Side-chain changes in a nanobody modelled against an Escherichia coli LprI family protein

The starting design was a 119-residue nanobody (VHH) modelled against a lysozyme inhibitor of the LprI family from Escherichia coli. All structures and outcomes were computed, and nothing was measured in the laboratory. Residues are numbered sequentially along each chain shown, not by an antibody scheme.

Target sequence: MQYKAEKLSAIVDKERALYLKKAKDRMRELYKDPEYQRMHEISEKEVIKKIDISDNAFKKYRKNQCDAAYNYWDGHYKIFKYHECYIRITQNRTHEIWNDFLTYPDSTPPILPEPQFRPMPD

Starting binder sequence: EVQLLESGGGLVQPGGSLRLSCAASGRISNILVMAWFRQAPGKERELVSEIILGEIIEYADSVKGRFTISRDNSKNTLYLQMNSLKPEDTAVYYCNALLMEGSDITDYWGQGTLVTVSS

Predicted structure:
């Protein structure tokens, strides 16, 4: 259980990092078009900075929320609840990144697939 | 339920190249990770390279720039291209797959293929 939960936690965090990188890459690609630059008040650098700030805030949120969940529970259940929290909110965050930055309003396939939700391992 | 079969090992001189293959067969479901590990005599098994969620590629520092991991999704086959081989690369190389099967995570291991780098 603990070994499997630790592995999935690491995997879903790497998934979040991948989707974040792709979101930033898309913003950089959009800003290569001079028309796009003219239509938007915030520069490419400012957009990337906001995305990075948001991700740092998420990681702080995750640490504090999941540390609190760990402390609330007793015994061997502490580790289970920590990883359940970590896996759940990390995957929810990846979906937010996907939804906000990696989709199109029409039927064009998303830049990356809709993230799959994987439950805490038994 | 899943079988991993490595091939491509052998004896090669320093500076040479080898390409390892790992064919996955059986009931293959949600693959989380496919990886190469190696174990030299008297040492612990160590991660060489991995592909996470089919997209994220990572390498051990000792092989960066010399080894390339890749996967053929249509054949469920993992590859490791090993260039500029050194005597310290001598080891048994193992294929590993980590699968999500329902709510369980299972490691599958191959039997290994020997790579010997020697003059």
């Amino acid at each position: 259980m603990q070994y499997k939960a630790e592995k999935l936690s690491a995997i879903v965090d790497k998934e979040r990092a991948l989707y974040l990188k792709k979101a930033k890459d898309r913003m950089r690609e959009l800003y290569k078009d001079p028309e796009y630059q003219r239509m938007h008040e915030i520069s490419e650098k400012e957009v990337i900075k906001k995305i990075d700030i948001s991700d740092n805030a998420f990681k702080k949120y995750r640490k504090n929320q999941c540390d609190a969940a760990y402390n609330y529970w007793d015994g061997h259940y502490k580790i289970f609840k920590y990883h359940e929290c970590y896996i759940r909110i990390t995957q929810n965050r990846t979906h937010e990144i996907w939804n906000d930055f990696l989709t199109y309003p029409d039927s064009t396939p998303p830049i990356l697939p809709e993230p799959q939700f994987r439950p805490m391992p038994d | 339920e899943v079988q991993l079969l490595e091939s491509g090992g052998g004896l090669v001189q320093p500076g040479g190249s080898l390409r390892l293959s790992c064919a996955a067969s059986g009931r293959i479901s949600n693959i989380l990770v496919m990886a190469w590990f190696r174990q030299a005599p008297g040492k612990e098994r160590e991660l060489v390279s991995e592909i996470i969620l089919g997209e994220i590629i990572e390498y051990a520092d000792s092989v960066k720039g010399r080894f390339t991991i890749s996967r053929d999704n249509s054949k469920n086959t993992l590859y490791l291209q090993m260039n500029s081989l050194k005597p310290e690369d001598t080891a048994v190389y193992y294929c590993n797959a980590l699968l999500m099967e329902g709510s369980d995570i299972t490691d599958y291991w191959g039997q290994g293929t020997l790579v010997t780098v020697s003059s």

The binder lay along a helical stretch near the target's N terminus. Leu32 and Val33 of CDR1 and Ile52 and Leu53 of CDR2 gathered around target Ile11, while other CDR2 residues reached target Lys14 and Leu18. CDR3 met target Lys4, Lys7 and Leu8, along with the C-terminal loop from Pro119 to Asp122. Each mutant was compared with the parent sequence, meaning the best design up to that point.

Given L53W, the binder was predicted to bind the target far worse. In CDR2, Leu53 had rested against target Ile11 and Glu15. The mutant yielded no reliable binding pose, so its contacts could not be read. The large, rigid indole may not have fitted the space that leucine occupied. The change was discarded.

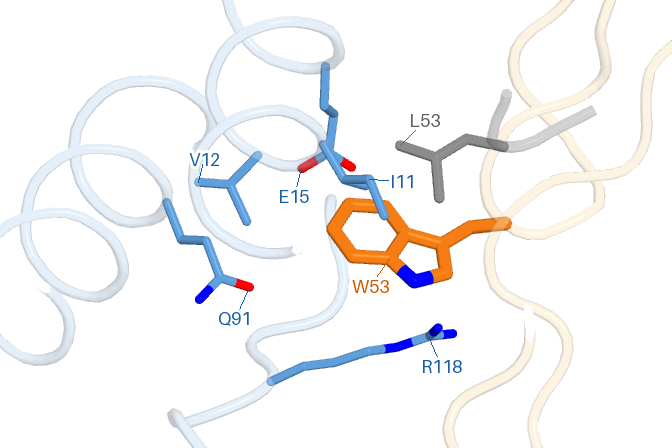
Binder change L53W near target Ile11, Glu15 and Arg118, with the old side chain in gray, the new one in orange and target residues in blue. These views use one predicted model apiece and draw its polar contacts as dashes; the text follows the consensus of the predictions, so the two can differ.

After I56V+M100P, the binder showed a large loss in predicted affinity. Ile56 in CDR2 had covered target Lys14 and Leu18, whereas the shorter valine only grazed Leu18. In CDR3, Met100 had leaned on target Pro119, but proline found no lasting partner, and binder Ile105 also lost its contact with target Leu8. Both changes removed nonpolar contact, and proline may have distorted the loop as well. Their effects could not be separated, and neither was kept.

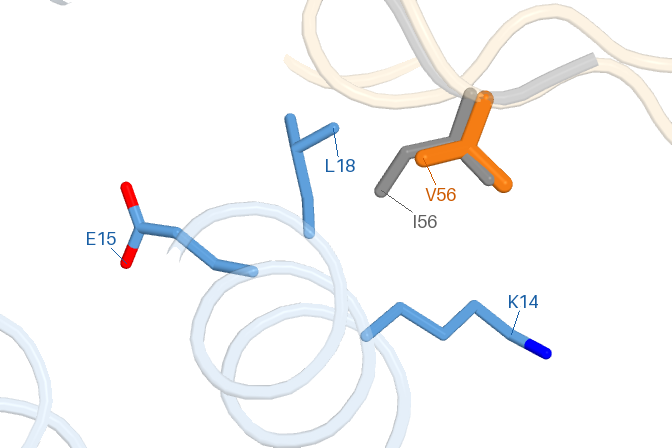
Binder change I56V beside target Lys14, Glu15 and Leu18.

The I105L+D107E mutant gained predicted affinity. At CDR3 position 105, leucine preserved the backbone hydrogen bond to target Lys4 and the contact with Pro121, but lay against Lys4 in place of Leu8. Binder Asp107 had only brushed target Tyr3, whereas glutamate, one carbon longer, formed a salt bridge with target Lys7. Binder Met100 also picked up target Leu8 and Pro121. These gains apparently outweighed a cost at binder Asp104, which lost its salt bridge with target Lys4 and came near the like-charged Asp122. Neither change could be credited alone, and both entered the parent sequence.

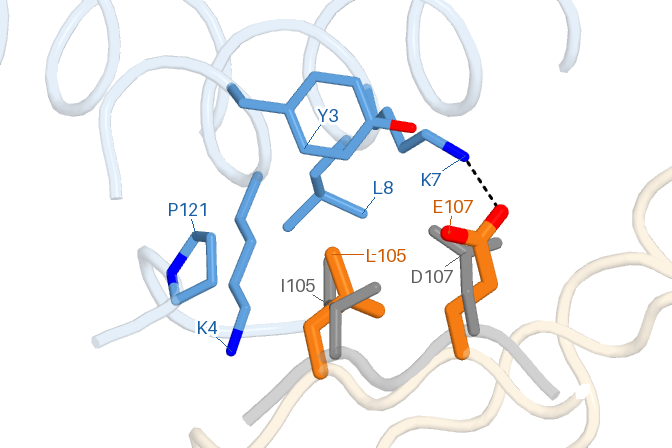
Binder changes I105L+D107E among target Tyr3, Lys4, Lys7, Leu8 and Pro121.

With N30K+I52F, the binder was expected to bind worse than the parent sequence. Asn30 in CDR1 had scarcely reached target Gln116, and lysine made no persistent contact. In CDR2, Phe52 touched target Ile11 and Lys14 just as isoleucine had. However, two salt bridges of the parent disappeared, from binder Glu50 to target Lys14 and from binder Glu107 to target Lys7. The bulkier ring may have displaced these lysines, although a contribution from N30K could not be excluded. The pair was dropped.

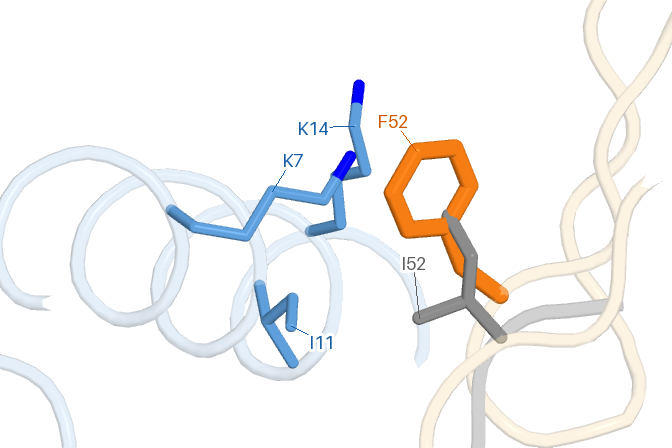
Binder change I52F near target Lys7, Ile11 and Lys14.

E58P+G102Y brought a large loss in computed affinity. Glu58 in CDR2 had formed a salt bridge with target Lys14, which proline could not replace. Gly102 in CDR3 had lain just within reach of target Pro119, and tyrosine found no stable contact. The rest of CDR3 rearranged: binder Asp104, Leu105 and Glu107 gained contacts with target Lys4, Leu8 and Tyr3, respectively, while Met100 came away from target Pro119 and Pro121. The missing charge pair and the loosened hold on the target's loop were both plausible causes. The parent sequence was retained.

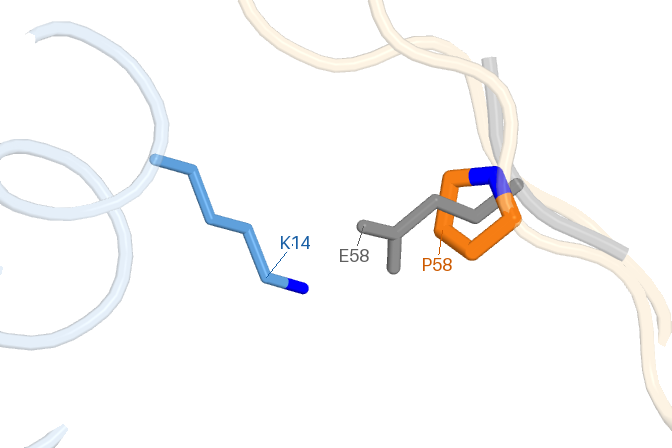
Binder change E58P beside target Lys14.

The I52M+E58D mutant lost much of its predicted affinity. The two CDR2 positions themselves looked little altered, since Met52 still touched target Ile11 and Lys14, and Asp58 still paired with Lys14. Around them, binder Glu50 switched from target Lys14 to Lys7, Glu107 lost its bridge to Lys7, and Glu55 left target Leu18. A more flexible side chain and a shorter acid may together have shifted how CDR2 sat on the helix, so even conservative changes could disturb their neighbours. Neither was carried forward.

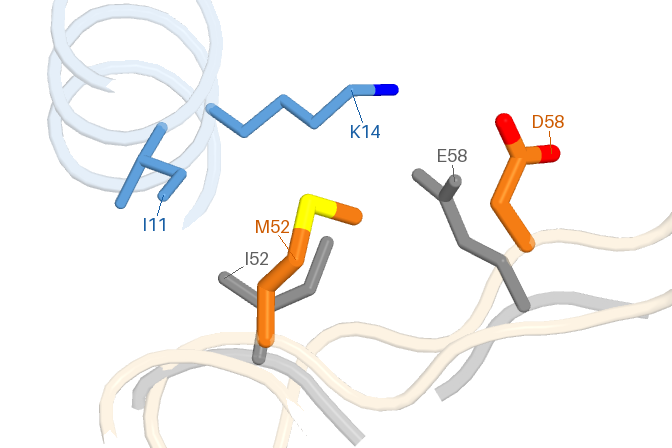
Binder changes I52M+E58D next to target Ile11 and Lys14.

Given V33I+L105W, the binder was predicted to bind far worse. In CDR1, Ile33 maintained valine's contact with target Ile11. In CDR3, Trp105 lay against target Lys7, giving up leucine's backbone hydrogen bond to Lys4 and its packing with Lys4 and Pro121. Binder Met100 lost target Leu8 and Pro119, and binder Glu50 lost its bridge to Lys14. The contacts suggested that tryptophan was too large to sit between the target's helix and loop, though V33I was never tested alone. Both changes were rejected.

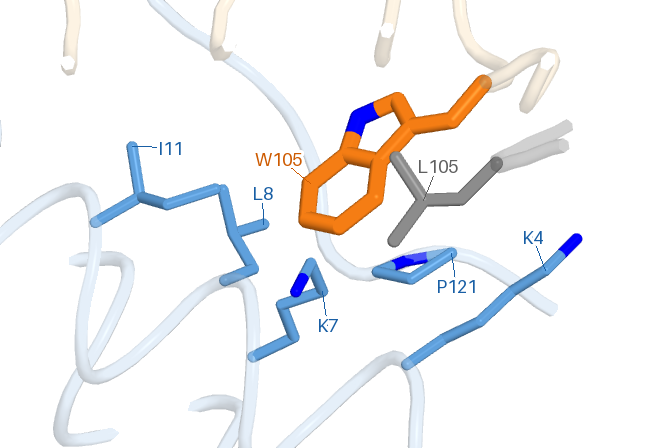
Binder change L105W among target Lys4, Lys7, Leu8, Ile11 and Pro121.

After E55M, the binder showed a gain in predicted affinity over the parent sequence. Both side chains at this CDR2 position rested on target Leu18, so the contacts alone did not explain the gain. That residue lies in a largely nonpolar patch with target Tyr19, Leu112 and Pro113. Methionine probably suited the patch because it offers similar reach without a charged group that is costly to strip of water. E55M was added to the parent sequence.

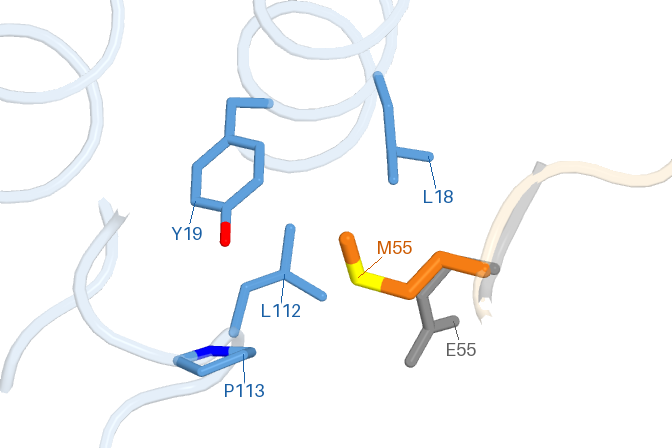
Binder change E55M near target Leu18, Tyr19, Leu112 and Pro113.

The L98F mutant gained modelled affinity. Leu98 in CDR3 had touched only target Lys7, while phenylalanine reached both Lys7 and Tyr3. A flat ring can cover the aliphatic stem of a lysine broadly, which may have been the advantage. The salt bridge from binder Glu107 to target Lys7 was lost, indicating that this pair was dispensable here. L98F was carried forward.

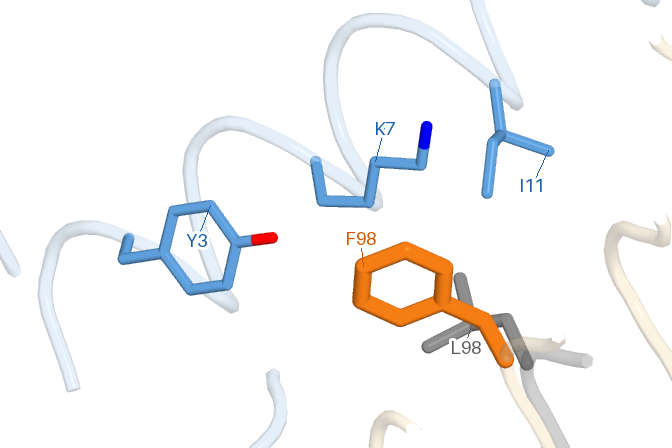
Binder change L98F near target Tyr3, Lys7 and Ile11.

With F98Y, the binder was expected to bind about as well as the parent sequence. Tyrosine stayed against target Lys7 but no longer engaged Tyr3. This suggested that a ring over Lys7 mattered more than the Tyr3 contact itself, and that the added hydroxyl brought no net benefit. Phe98 was retained.

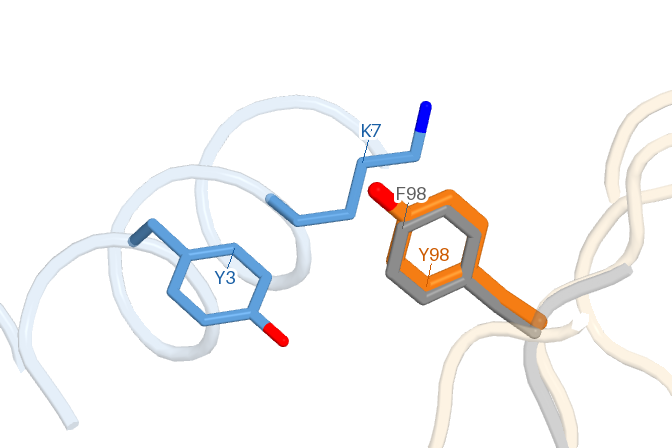
Binder change F98Y beside target Tyr3 and Lys7.

L53N led to a loss in predicted affinity. In the parent sequence, Leu53 was in contact with target Ile11, Glu15 and Arg118. Asparagine exchanged this packing for a hydrogen bond to Glu15, and binder Ile56 moved against Glu15 too. An exposed hydrogen bond competes with water and probably could not repay the lost nonpolar contact. Together with L53W, this pointed to a need for a medium-sized hydrophobic side chain, and leucine stayed.

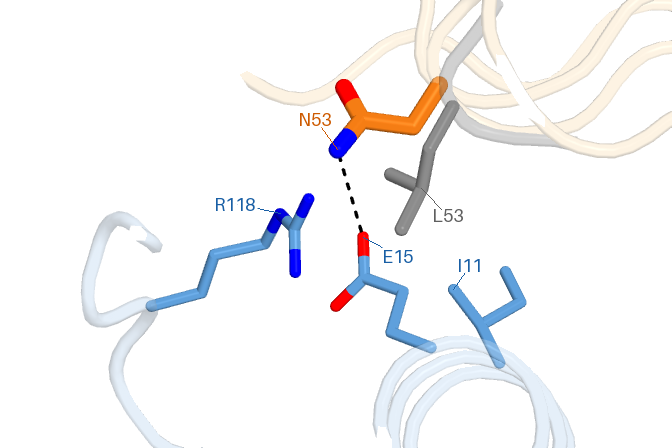
Binder change L53N near target Ile11, Glu15 and Arg118.

The S103R mutant kept roughly the same predicted affinity. Ser103 in CDR3 had held target Asp122 through a backbone-to-backbone hydrogen bond and a further hydrogen bond. Arginine preserved the backbone link, formed a salt bridge with Asp122, lay against Pro119 and Asp122, and hydrogen-bonded to the backbone of target Met120. The richer contacts gave no clear advantage, perhaps because ordering a long side chain against the end of the target's chain offset them. Serine was kept.

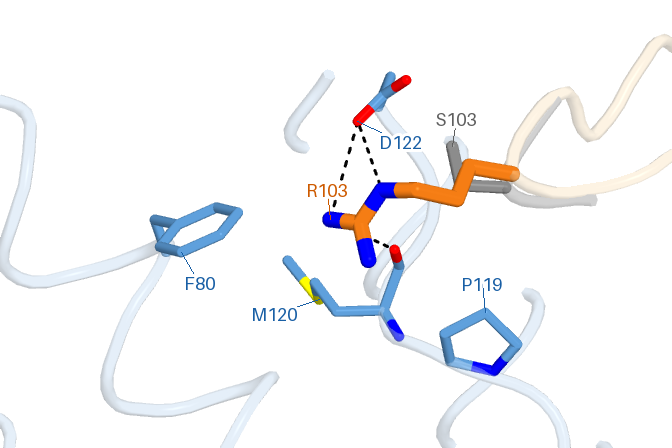
Binder change S103R near target Pro119, Met120 and Asp122.

Given F98V, the binder was predicted to bind worse. Valine still touched target Lys7 but fell short of Tyr3. Farther away, binder Leu53 lost target Arg118 and binder Met55 lost target Pro113, hinting at a small shift of the whole nanobody. Since tyrosine had also lacked the Tyr3 contact without penalty, the loss more likely reflected too little bulk at position 98. The change was set aside.

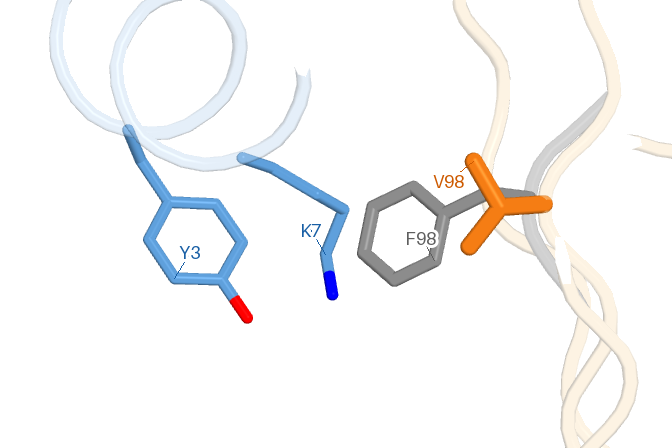
Binder change F98V beside target Tyr3 and Lys7.

After L32T+E50Y, the binder showed a large loss in predicted affinity. Leu32 in CDR1 had lain against target Ile11 and Arg118, and Glu50 in CDR2 had paired with target Lys14. No trustworthy pose emerged for the mutant. Threonine offered less nonpolar surface and tyrosine replaced a charge with a bulky ring, so either could have been responsible. The parent sequence stood.

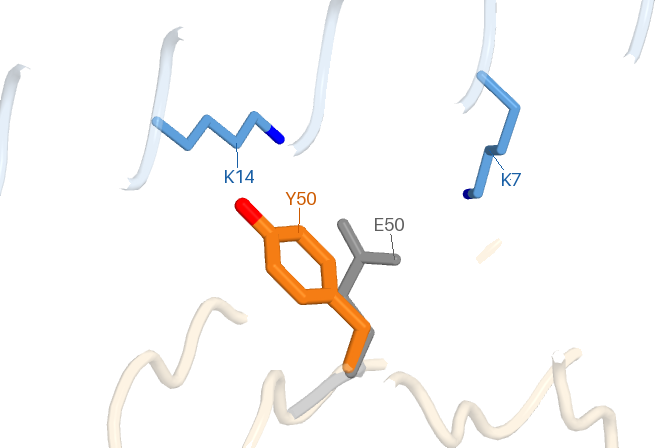
Binder change E50Y near target Lys7 and Lys14, with the mutant laid onto the pose of the parent sequence.

The L32F+S103R mutant lost a great deal of computed affinity. Arg103 made the same contacts with the target's loop as it had on its own. Phe32 kept target Ile11 and Arg118 and added Leu8, but binder Leu53 lost its contact with Arg118. Because S103R alone had been neutral in the same parent sequence, L32F was the likely cause, possibly through crowding around target Ile11. Neither change was adopted.

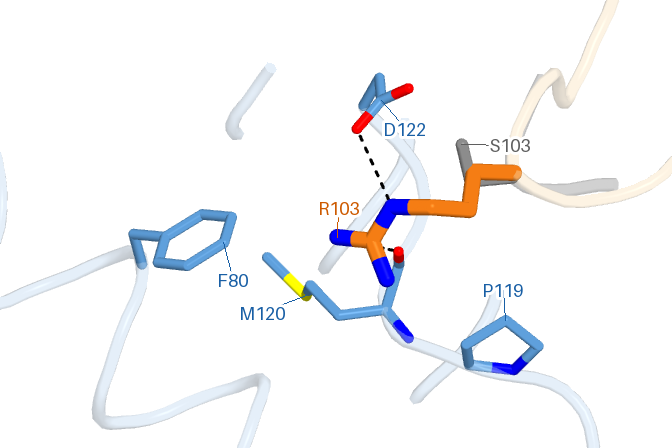
Binder change S103R beside target Pro119, Met120 and Asp122.

The best design overall carried E55M+L98F+I105L+D107E. It was predicted to bind far better than the starting design, and its interface was modelled with confidence.

Final binder sequence: EVQLLESGGGLVQPGGSLRLSCAASGRISNILVMAWFRQAPGKERELVSEIILGMIIEYADSVKGRFTISRDNSKNTLYLQMNSLKPEDTAVYYCNAFLMEGSDLTEYWGQGTLVTVSS

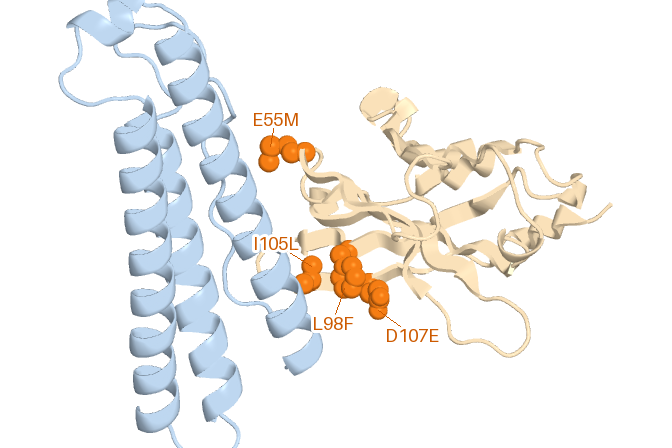
The whole final complex, with the target in pale blue, the binder in pale orange and the side chains that differ from the start as orange spheres.

The predictions favored a close-fitting aliphatic cluster around target Ile11, supplied by binder Leu32, Val33, Ile52 and Leu53, with Ile56 extending it to target Lys14 and Leu18. Beside it, they favored glutamates at binder positions 50 and 58 to pair with target Lys14, although these were only changed in combination with other positions. Methionine was preferred to glutamate at binder position 55, where it finally covered target Leu18, Tyr19 and Pro113, and an aromatic ring was preferred at position 98, over target Lys7. In CDR3, Met100 and Leu105 linked the target's helix to its C-terminal loop, Glu107 ended up against target Tyr3, and either serine or arginine at position 103 held target Asp122. The models argued against bulky aromatics at binder positions 32, 52, 53 and 105, a polar residue at 53, a small one at 98, and proline at 58 or 100, with the caution that much of this evidence came from paired changes.